A binder for this site on a bacterial DUF2325 domain-containing protein has to cover a chemically mixed surface, where helices, strands and loops set charged side chains beside histidines and nonpolar patches. Each polar group it buries gives up water and needs a partner in return.

The target sequence was: MSVVIVGGNDRMAGRYKDICSSYKCKSKVFTQMPADFENKIGKPDLVIVFTGTCSHKMLGGVKKHTEKSGTPVRHLHSSSASALKNLLSEYRS

The starting binder was a nanobody (VHH): QVQLQESGGGLVQAGGSLRLSCAASGSFAGSESLDWDRQAPGKQRELVATIYLDGSTSYADSVKGRFTISRDNAKNTVYLQMNSLKPEDTAVYYCNAQVVRGRFKVRNYWGQGTQVTVSS

Folding the sequences together gives this model.
């Protein structure tokens, strides 16, 4: 499963990738808005937005991209490791 | 299925206020966020405000401090209170719900829109 994470704390980016790996997920993490953000989201199986740390511009970019692609978006207020683990556990087979 | 209907638009003078309502029929189950978007003639649709299940909100910079999004879960209704309106706020305003219907299925539900016109 491929996952894109949007938002969160910059210092946690590596931790988010490690957590995704432990759930057998490939991940991209965007804690800040890069150039060409919508194209860089690609076609993941899931987008996870940390709403407490996501800028409104990033949120709008995610919305535009996923409306076109149909990619599911999940929103978490907390950007903690526990919140991410709990969400990813919903996708374990 | 979810059906959304906006109301409360109209013509108002600059500096005035309007309150938009978006009533939902059907279930909001699976909705993680409720949005207000707007589209002015000849421009791209813009995300104006979002409210999440936990009550947290996000706003476009152009409306911060003037607009307030809120929801009444008992009435399945989301509101946009618009104060200190400016001519640049003139647009059709749309209510939108993104609903997850399966592990990998997302459905977008849009209202028909309500016109807001702010005269100088």
């Amino acid at each position: 499963m491929s996952v894109v994470i949007v938002g969160g704390n910059d210092r946690m980016a590596g931790r988010y990738k490690d957590i995704c790996s432990s759930y057998k997920c490939k991940s991209k993490v965007f804690t800040q808005m890069p150039a060409d953000f919508e194209n860089k989201i690609g076609k993941p199986d899931l987008v996870i937005v940390f709403t407490g740390t996501c800028s409104h511009k990033m949120l709008g970019g995610v919305k535009k991209h996923t409306e076109k692609s149909g990619t599911p978006v999940r929103h978490l207020h907390s950007s903690s490791a526990s919140a991410l683990k709990n969400l990813l556990s919903e996708y374990r087979s | 299925q979810v059906q959304l209907q906006e109301s409360g638009g109209g013509l108002v003078q600059a500096g005035g206020s309007l309150r938009l309502s978006c009533a939902a029929s059907g279930s909001f189950a699976g909705s993680e966020s409720l949005d207000w978007d707007r589209q002015a003639p000849g421009k791209q649709r813009e995300l104006v405000a979002t409210i999440y299940l936990d009550g947290s909100t996000s706003y476009a910079d152009s409306v911060k401090g003037r607009f307030t999004i809120s929801r009444d879960n008992a009435k399945n209704t989301v509101y946009l209170q618009m104060n200190s309106l400016k001519p640049e706020d003139t647009a059709v305003y749309y209510c939108n719900a993104q609903v997850v219907r399966g592990r990998f299925k997302v459905r977008n539900y849009w209202g028909q829109g309500t016109q807001v016109t702010v005269s100088s």

Numbering runs sequentially along each chain, without an antibody scheme. All structures and effects on binding were computed, and none was measured. Each mutant was built on, and compared with, the running best, which changed only when the interface improved.

The first mutant, D35S in CDR1 with Y59M in CDR2, was predicted to be strongly deleterious. Binder Asp35 had formed a salt bridge with target Lys63, while binder Tyr59 hydrogen-bonded through its backbone to target His56. No reliable complex emerged. Losing the charge is a plausible cause, though the two substitutions were not separated.

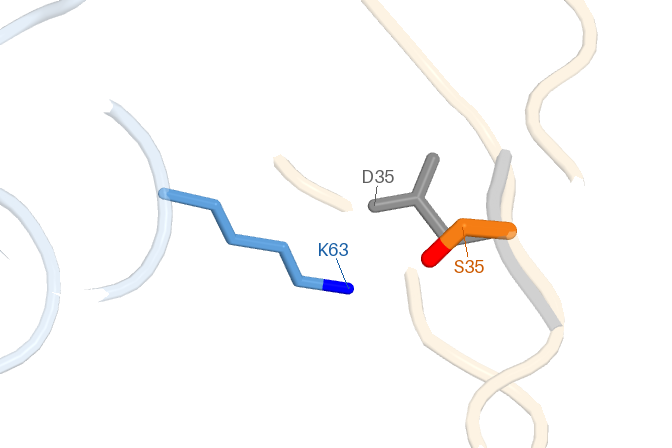
D35S laid onto the earlier pose beside target Lys63, with the old side chain gray, the new one orange and target residues blue. Dashes in these pictures mark polar contacts in a single prediction; the text goes by what most predictions agree on, which may be fewer bonds.

F104Y, alone in CDR3, brought a large predicted loss. Binder Phe104 had lain against target Met1, Asp45, Pro72 and Tyr91, and the mutant could not be placed with confidence. Tyrosine adds only a hydroxyl, which suggests that this spot lacked room or a partner for it.

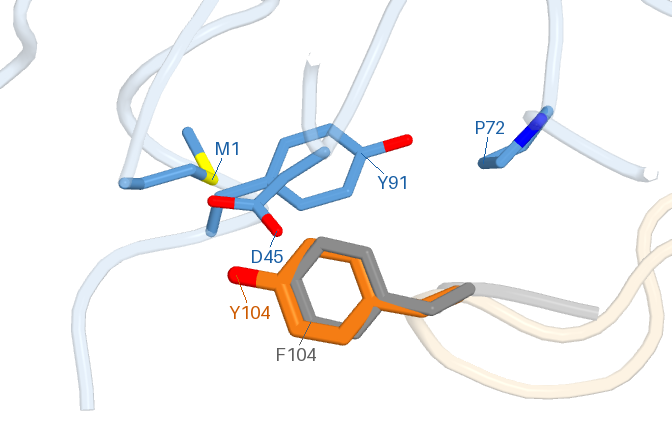
F104Y with target Met1, Asp45, Pro72 and Tyr91.

With T50A, D54Y and S56R in CDR2 and V106F in CDR3, the modelled interface deteriorated sharply. Binder Thr50, Asp54 and Val106 had rested on target Leu59, His77 and Pro72, respectively, and binder Ser56 had grazed target Thr51 and His77. The larger side chains may have crowded the site, but without a credible pose none could be singled out.

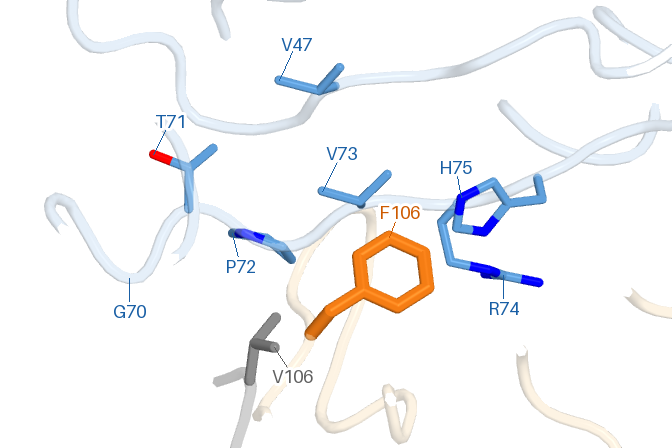
V106F laid onto the earlier pose near target Thr71, Pro72 and Val73.

Pairing D35Q with R103I in CDR3 made binding much less likely, by the model. Glutamine cannot keep the salt bridge to target Lys63, and isoleucine cannot replace the side-chain hydrogen bond from binder Arg103 to the target Tyr91 backbone. Either could explain why the pose became uncertain.

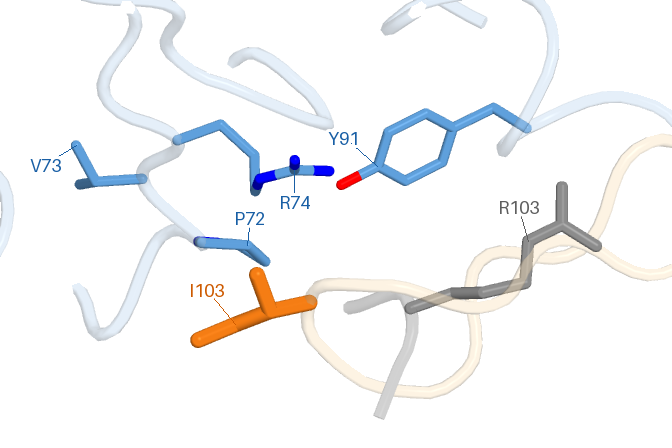
R103I with target Pro72, Val73, Arg74 and Tyr91.

S58A and Y59W, neighbours in CDR2, gave a large predicted loss. Both binder positions had hydrogen-bonded to target His56, and no dependable arrangement remained. Alanine removes the hydroxyl of binder Ser58, while tryptophan might have displaced the adjoining backbone.

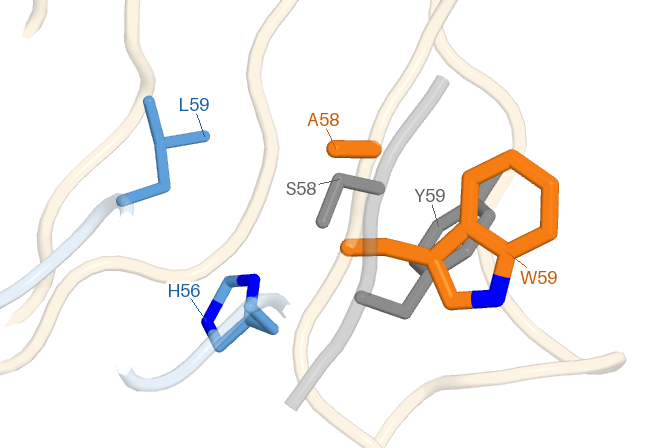
S58A and Y59W with target His56 and Leu59.

S58N was predicted to be neutral. Binder Asn58 kept the hydrogen bond to target His56 and added packing against target His56 and Leu59. A somewhat longer polar side chain apparently fitted, but the extra contact brought no advantage, so serine stayed.

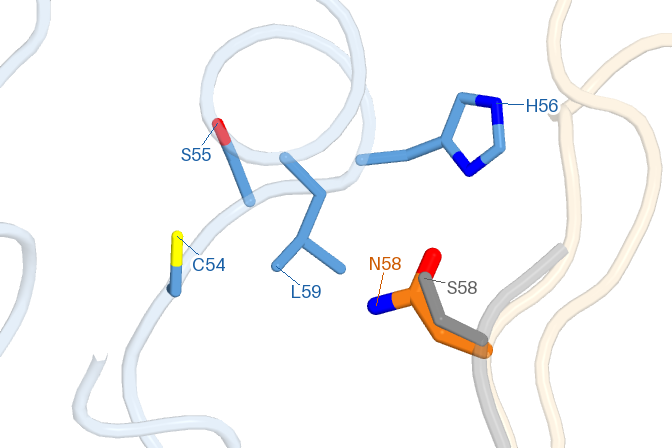
S58N with target Cys54, Ser55, His56 and Leu59.

The CDR3 pair V100L and V106Q was predicted to be beneficial and entered the running best. Binder Val100 had only brushed target Arg74, whereas leucine packed on target Pro72. Binder Gln106 retained valine's contact with that proline, hydrogen-bonded to the target Val73 backbone and made a backbone-to-backbone bond with target Gly70. Elsewhere, binder Asp35 and Asn108 gained packing on target Lys63 and Glu67, respectively, while binder Asp54 left target His77. Covering the proline while satisfying nearby backbone groups probably helped, although the credit belongs to the pair.

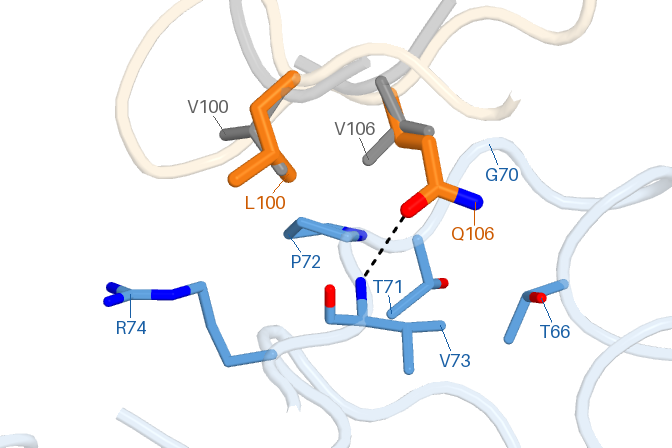
V106Q and V100L with target Gly70, Pro72, Val73 and Arg74.

N108T, also in CDR3, produced a predicted gain and was kept. Binder Asn108 had packed against target Glu67, which threonine hardly reached. The contacts do not explain the improvement.

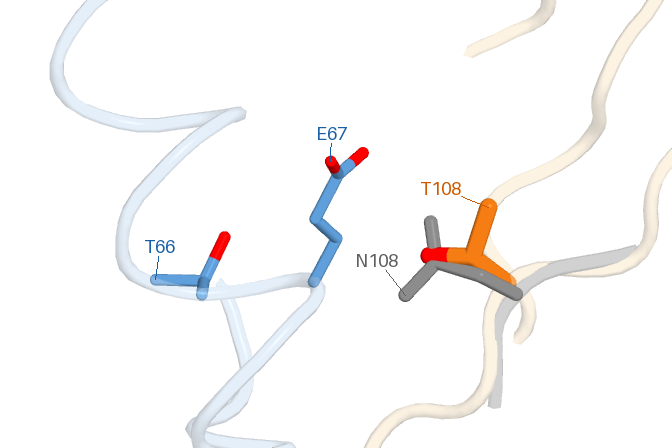
N108T with target Thr66 and Glu67.

The modelled interface improved with Y52F and S58D in CDR2, and both were carried forward. Binder Phe52 packed on target Thr51, Leu59 and His75 as tyrosine had, so the hydroxyl seemed dispensable. Binder Asp58 kept serine's hydrogen bond to target His56 and added packing on that residue and target Leu59. Meanwhile binder Ala60 traded its backbone bond to target His56 for packing, and binder Phe104 left target Asp45. Asparagine had made similar contacts without benefit, so the gain may reflect aspartate's charge, the less polar ring, or both.

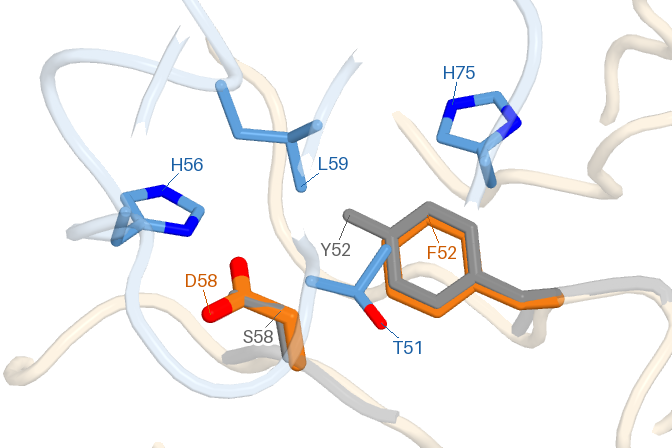
Y52F and S58D with target Thr51, His56, Leu59 and His75.

S56T in CDR2 left predicted binding essentially unchanged and was not kept. Threonine's extra methyl turned a glancing contact with target His77 into packing, which by itself seemed to matter little.

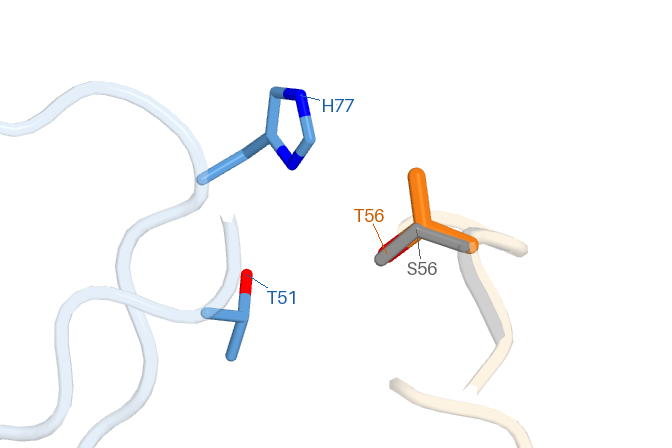
S56T with target Thr51 and His77.

The mutant carrying F52Y and L100R was less likely to bind, by the model. Unlike phenylalanine, binder Tyr52 missed target Leu59. Binder Arg100 abandoned leucine's place on target Pro72 and lay against target Arg74, bringing positive charges together. Binder Glu32 also lost its hydrogen bonds to target His75, and binder Asp37 came close to the like-charged target Glu67. Repulsion and poorer nonpolar packing could both have contributed.

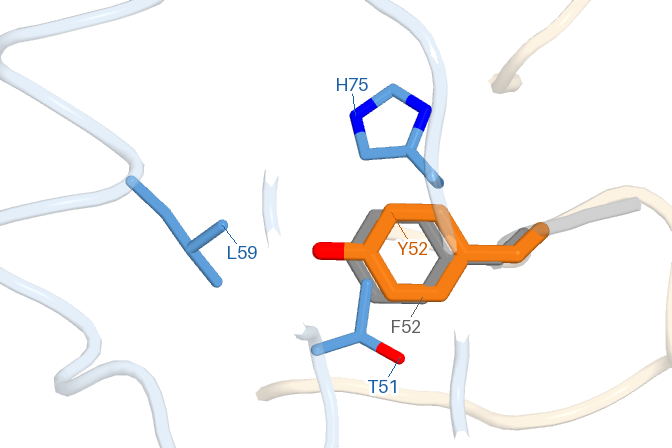
F52Y with target Thr51, Leu59 and His75.

Combining E32S in CDR1, L53S and S56T in CDR2, and K105R in CDR3 gave a predicted gain, and all joined the running best. Binder Glu32 had made a salt bridge with target Arg74 and hydrogen bonds to target His75, yet serine merely skimmed target Val73 and His75. Binder position 53 had no stable contact before or after, Thr56 packed on target His77, and position 105 stayed at the fringe of target Gly70 and Pro72. These contacts leave the gain unexplained, but the salt bridge was evidently dispensable in this combination.

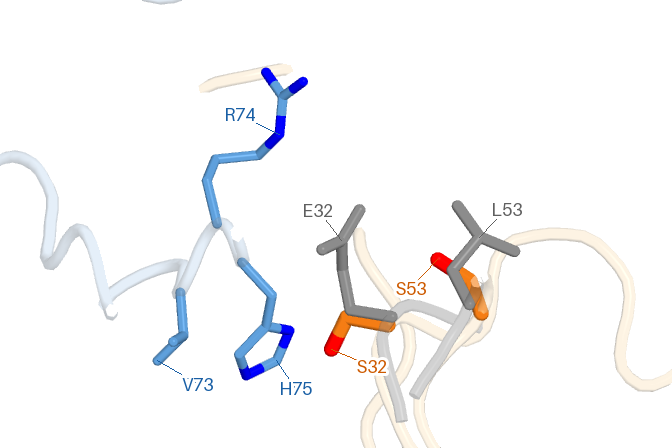
E32S and L53S with target Val73, Arg74 and His75.

F52N with Y59N was predicted to be deleterious. Binder Asn52 gained a hydrogen bond to target His75 but lost the ring's contact with target Leu59, as did binder framework residue Leu47. Binder Asn59 lost the backbone bond to target His56. New hydrogen bonds from binder Ser32 and Asp54 apparently could not make up for the looser hold on this helix.

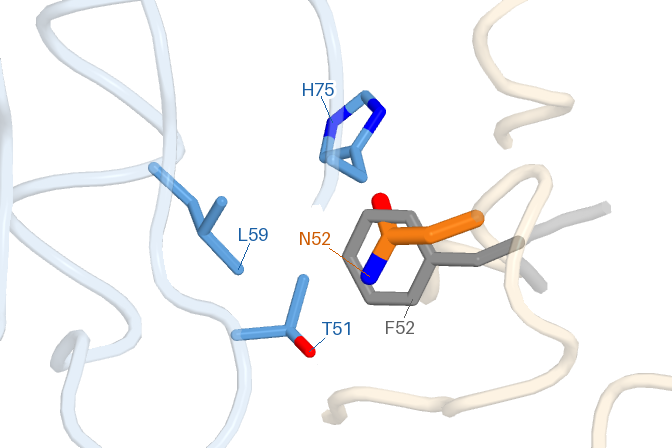
F52N with target Thr51, Leu59 and His75.

S32D and L100N together caused a large predicted loss. Binder Asp32 bonded to and packed on target His75, which serine had only skimmed, and binder Asn100 exchanged leucine's packing on target Pro72 for a bond to the target Val73 backbone. Binder Gln106 lost its own contacts with both that proline and that backbone. The asparagine may have competed with the glutamine while leaving the proline poorly covered.

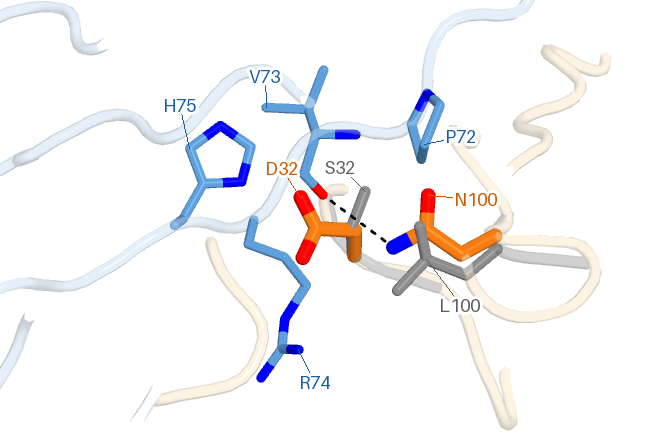
L100N and S32D with target Pro72, Val73, Arg74 and His75.

R103K and R105K in CDR3 were jointly neutral in the prediction and were not adopted. Binder Arg103 by now hydrogen-bonded to the target Glu90 backbone while packing on target Tyr91, and lysine did both. Binder position 105 remained peripheral, so either long, positive side chain seemed adequate at these positions.

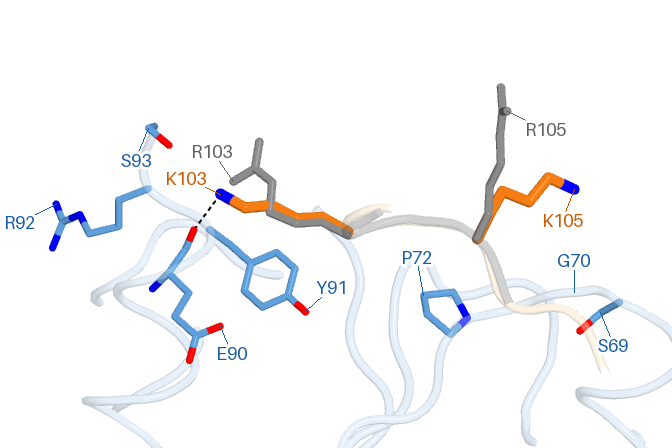
R103K and R105K with target Gly70, Pro72, Glu90 and Tyr91.

Under D35Q and F104I, the modelled interface deteriorated severely. The substitutions removed the charge facing target Lys63 and the aromatic ring lying on target Tyr91, and no trustworthy pose was found. Every replacement of binder Asp35 had fared this way, though always alongside another substitution.

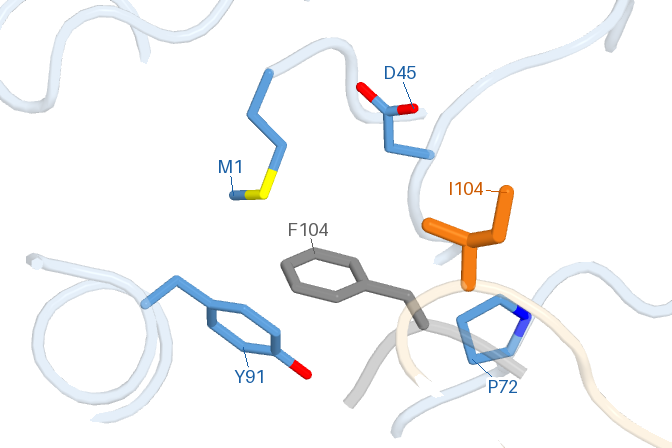
F104I laid onto the earlier pose with target Met1, Asp45, Pro72 and Tyr91.

F52Y, Y59W, R105K and Q106L made a mutant far less likely to bind, by the model. Leucine lacks the amide with which binder Gln106 could bond to the target Val73 backbone, and the aromatic changes altered the binder beside target His56, Leu59 and His75. Lysine at binder position 105 had been tolerated before, but with no convincing complex the cause stayed unresolved.

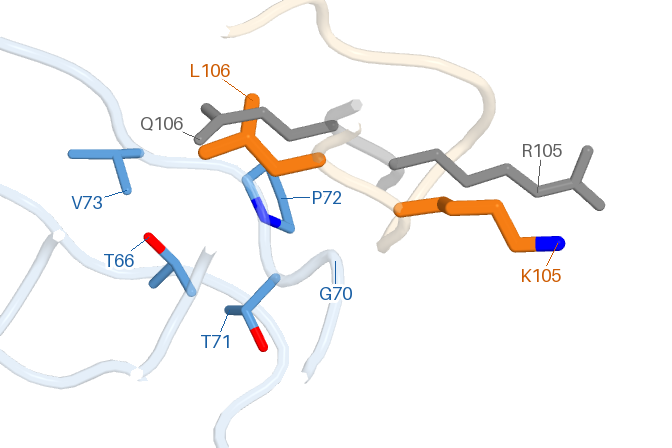
Q106L and R105K laid onto the earlier pose near target Gly70, Pro72 and Val73.

The best design overall carried E32S, Y52F, L53S, S56T, S58D, V100L, K105R, V106Q and N108T. It had a confidently modelled interface and was predicted to bind far better than the start.

Its sequence was: QVQLQESGGGLVQAGGSLRLSCAASGSFAGSSSLDWDRQAPGKQRELVATIFSDGTTDYADSVKGRFTISRDNAKNTVYLQMNSLKPEDTAVYYCNAQVLRGRFRQRTYWGQGTQVTVSS

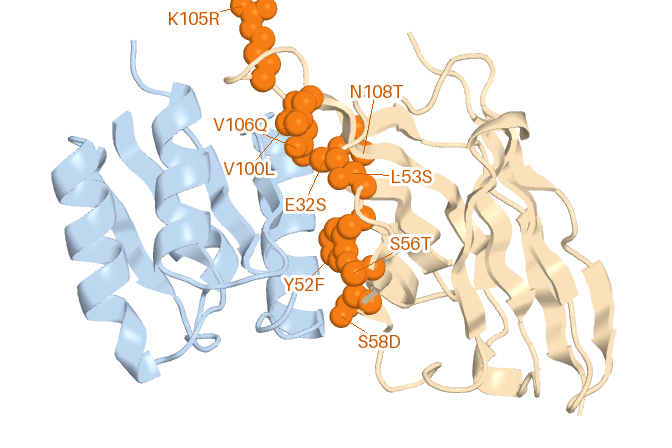
The final complex, with the target pale blue, the binder pale orange and side chains that differ from the start as orange spheres.

For this target, the predictions favor complementary charges along the helix: binder Asp35 and Asp37 facing target Lys63, supported by a hydrogen bond from binder Asn96, and binder Arg45 facing target Glu67. Around target His56 and Leu59, they favor nonpolar Leu47 and Phe52 in the binder, a small hydrogen-bonding residue such as Asp58, and Tyr59 left in place. Target Pro72 and its neighbouring backbone suit binder Leu100 and Gln106, while target Tyr91 suits Phe104 beside arginine or lysine at binder position 103.

The clearest thing to avoid is a hydroxyl on binder Phe104. Evidence from combined substitutions also argues against neutralizing binder Asp35, replacing Tyr59, or putting a polar or positive side chain at position 100. Throughout, added hydrogen bonds did not rescue mutants that gave up packing on target Leu59 or Pro72.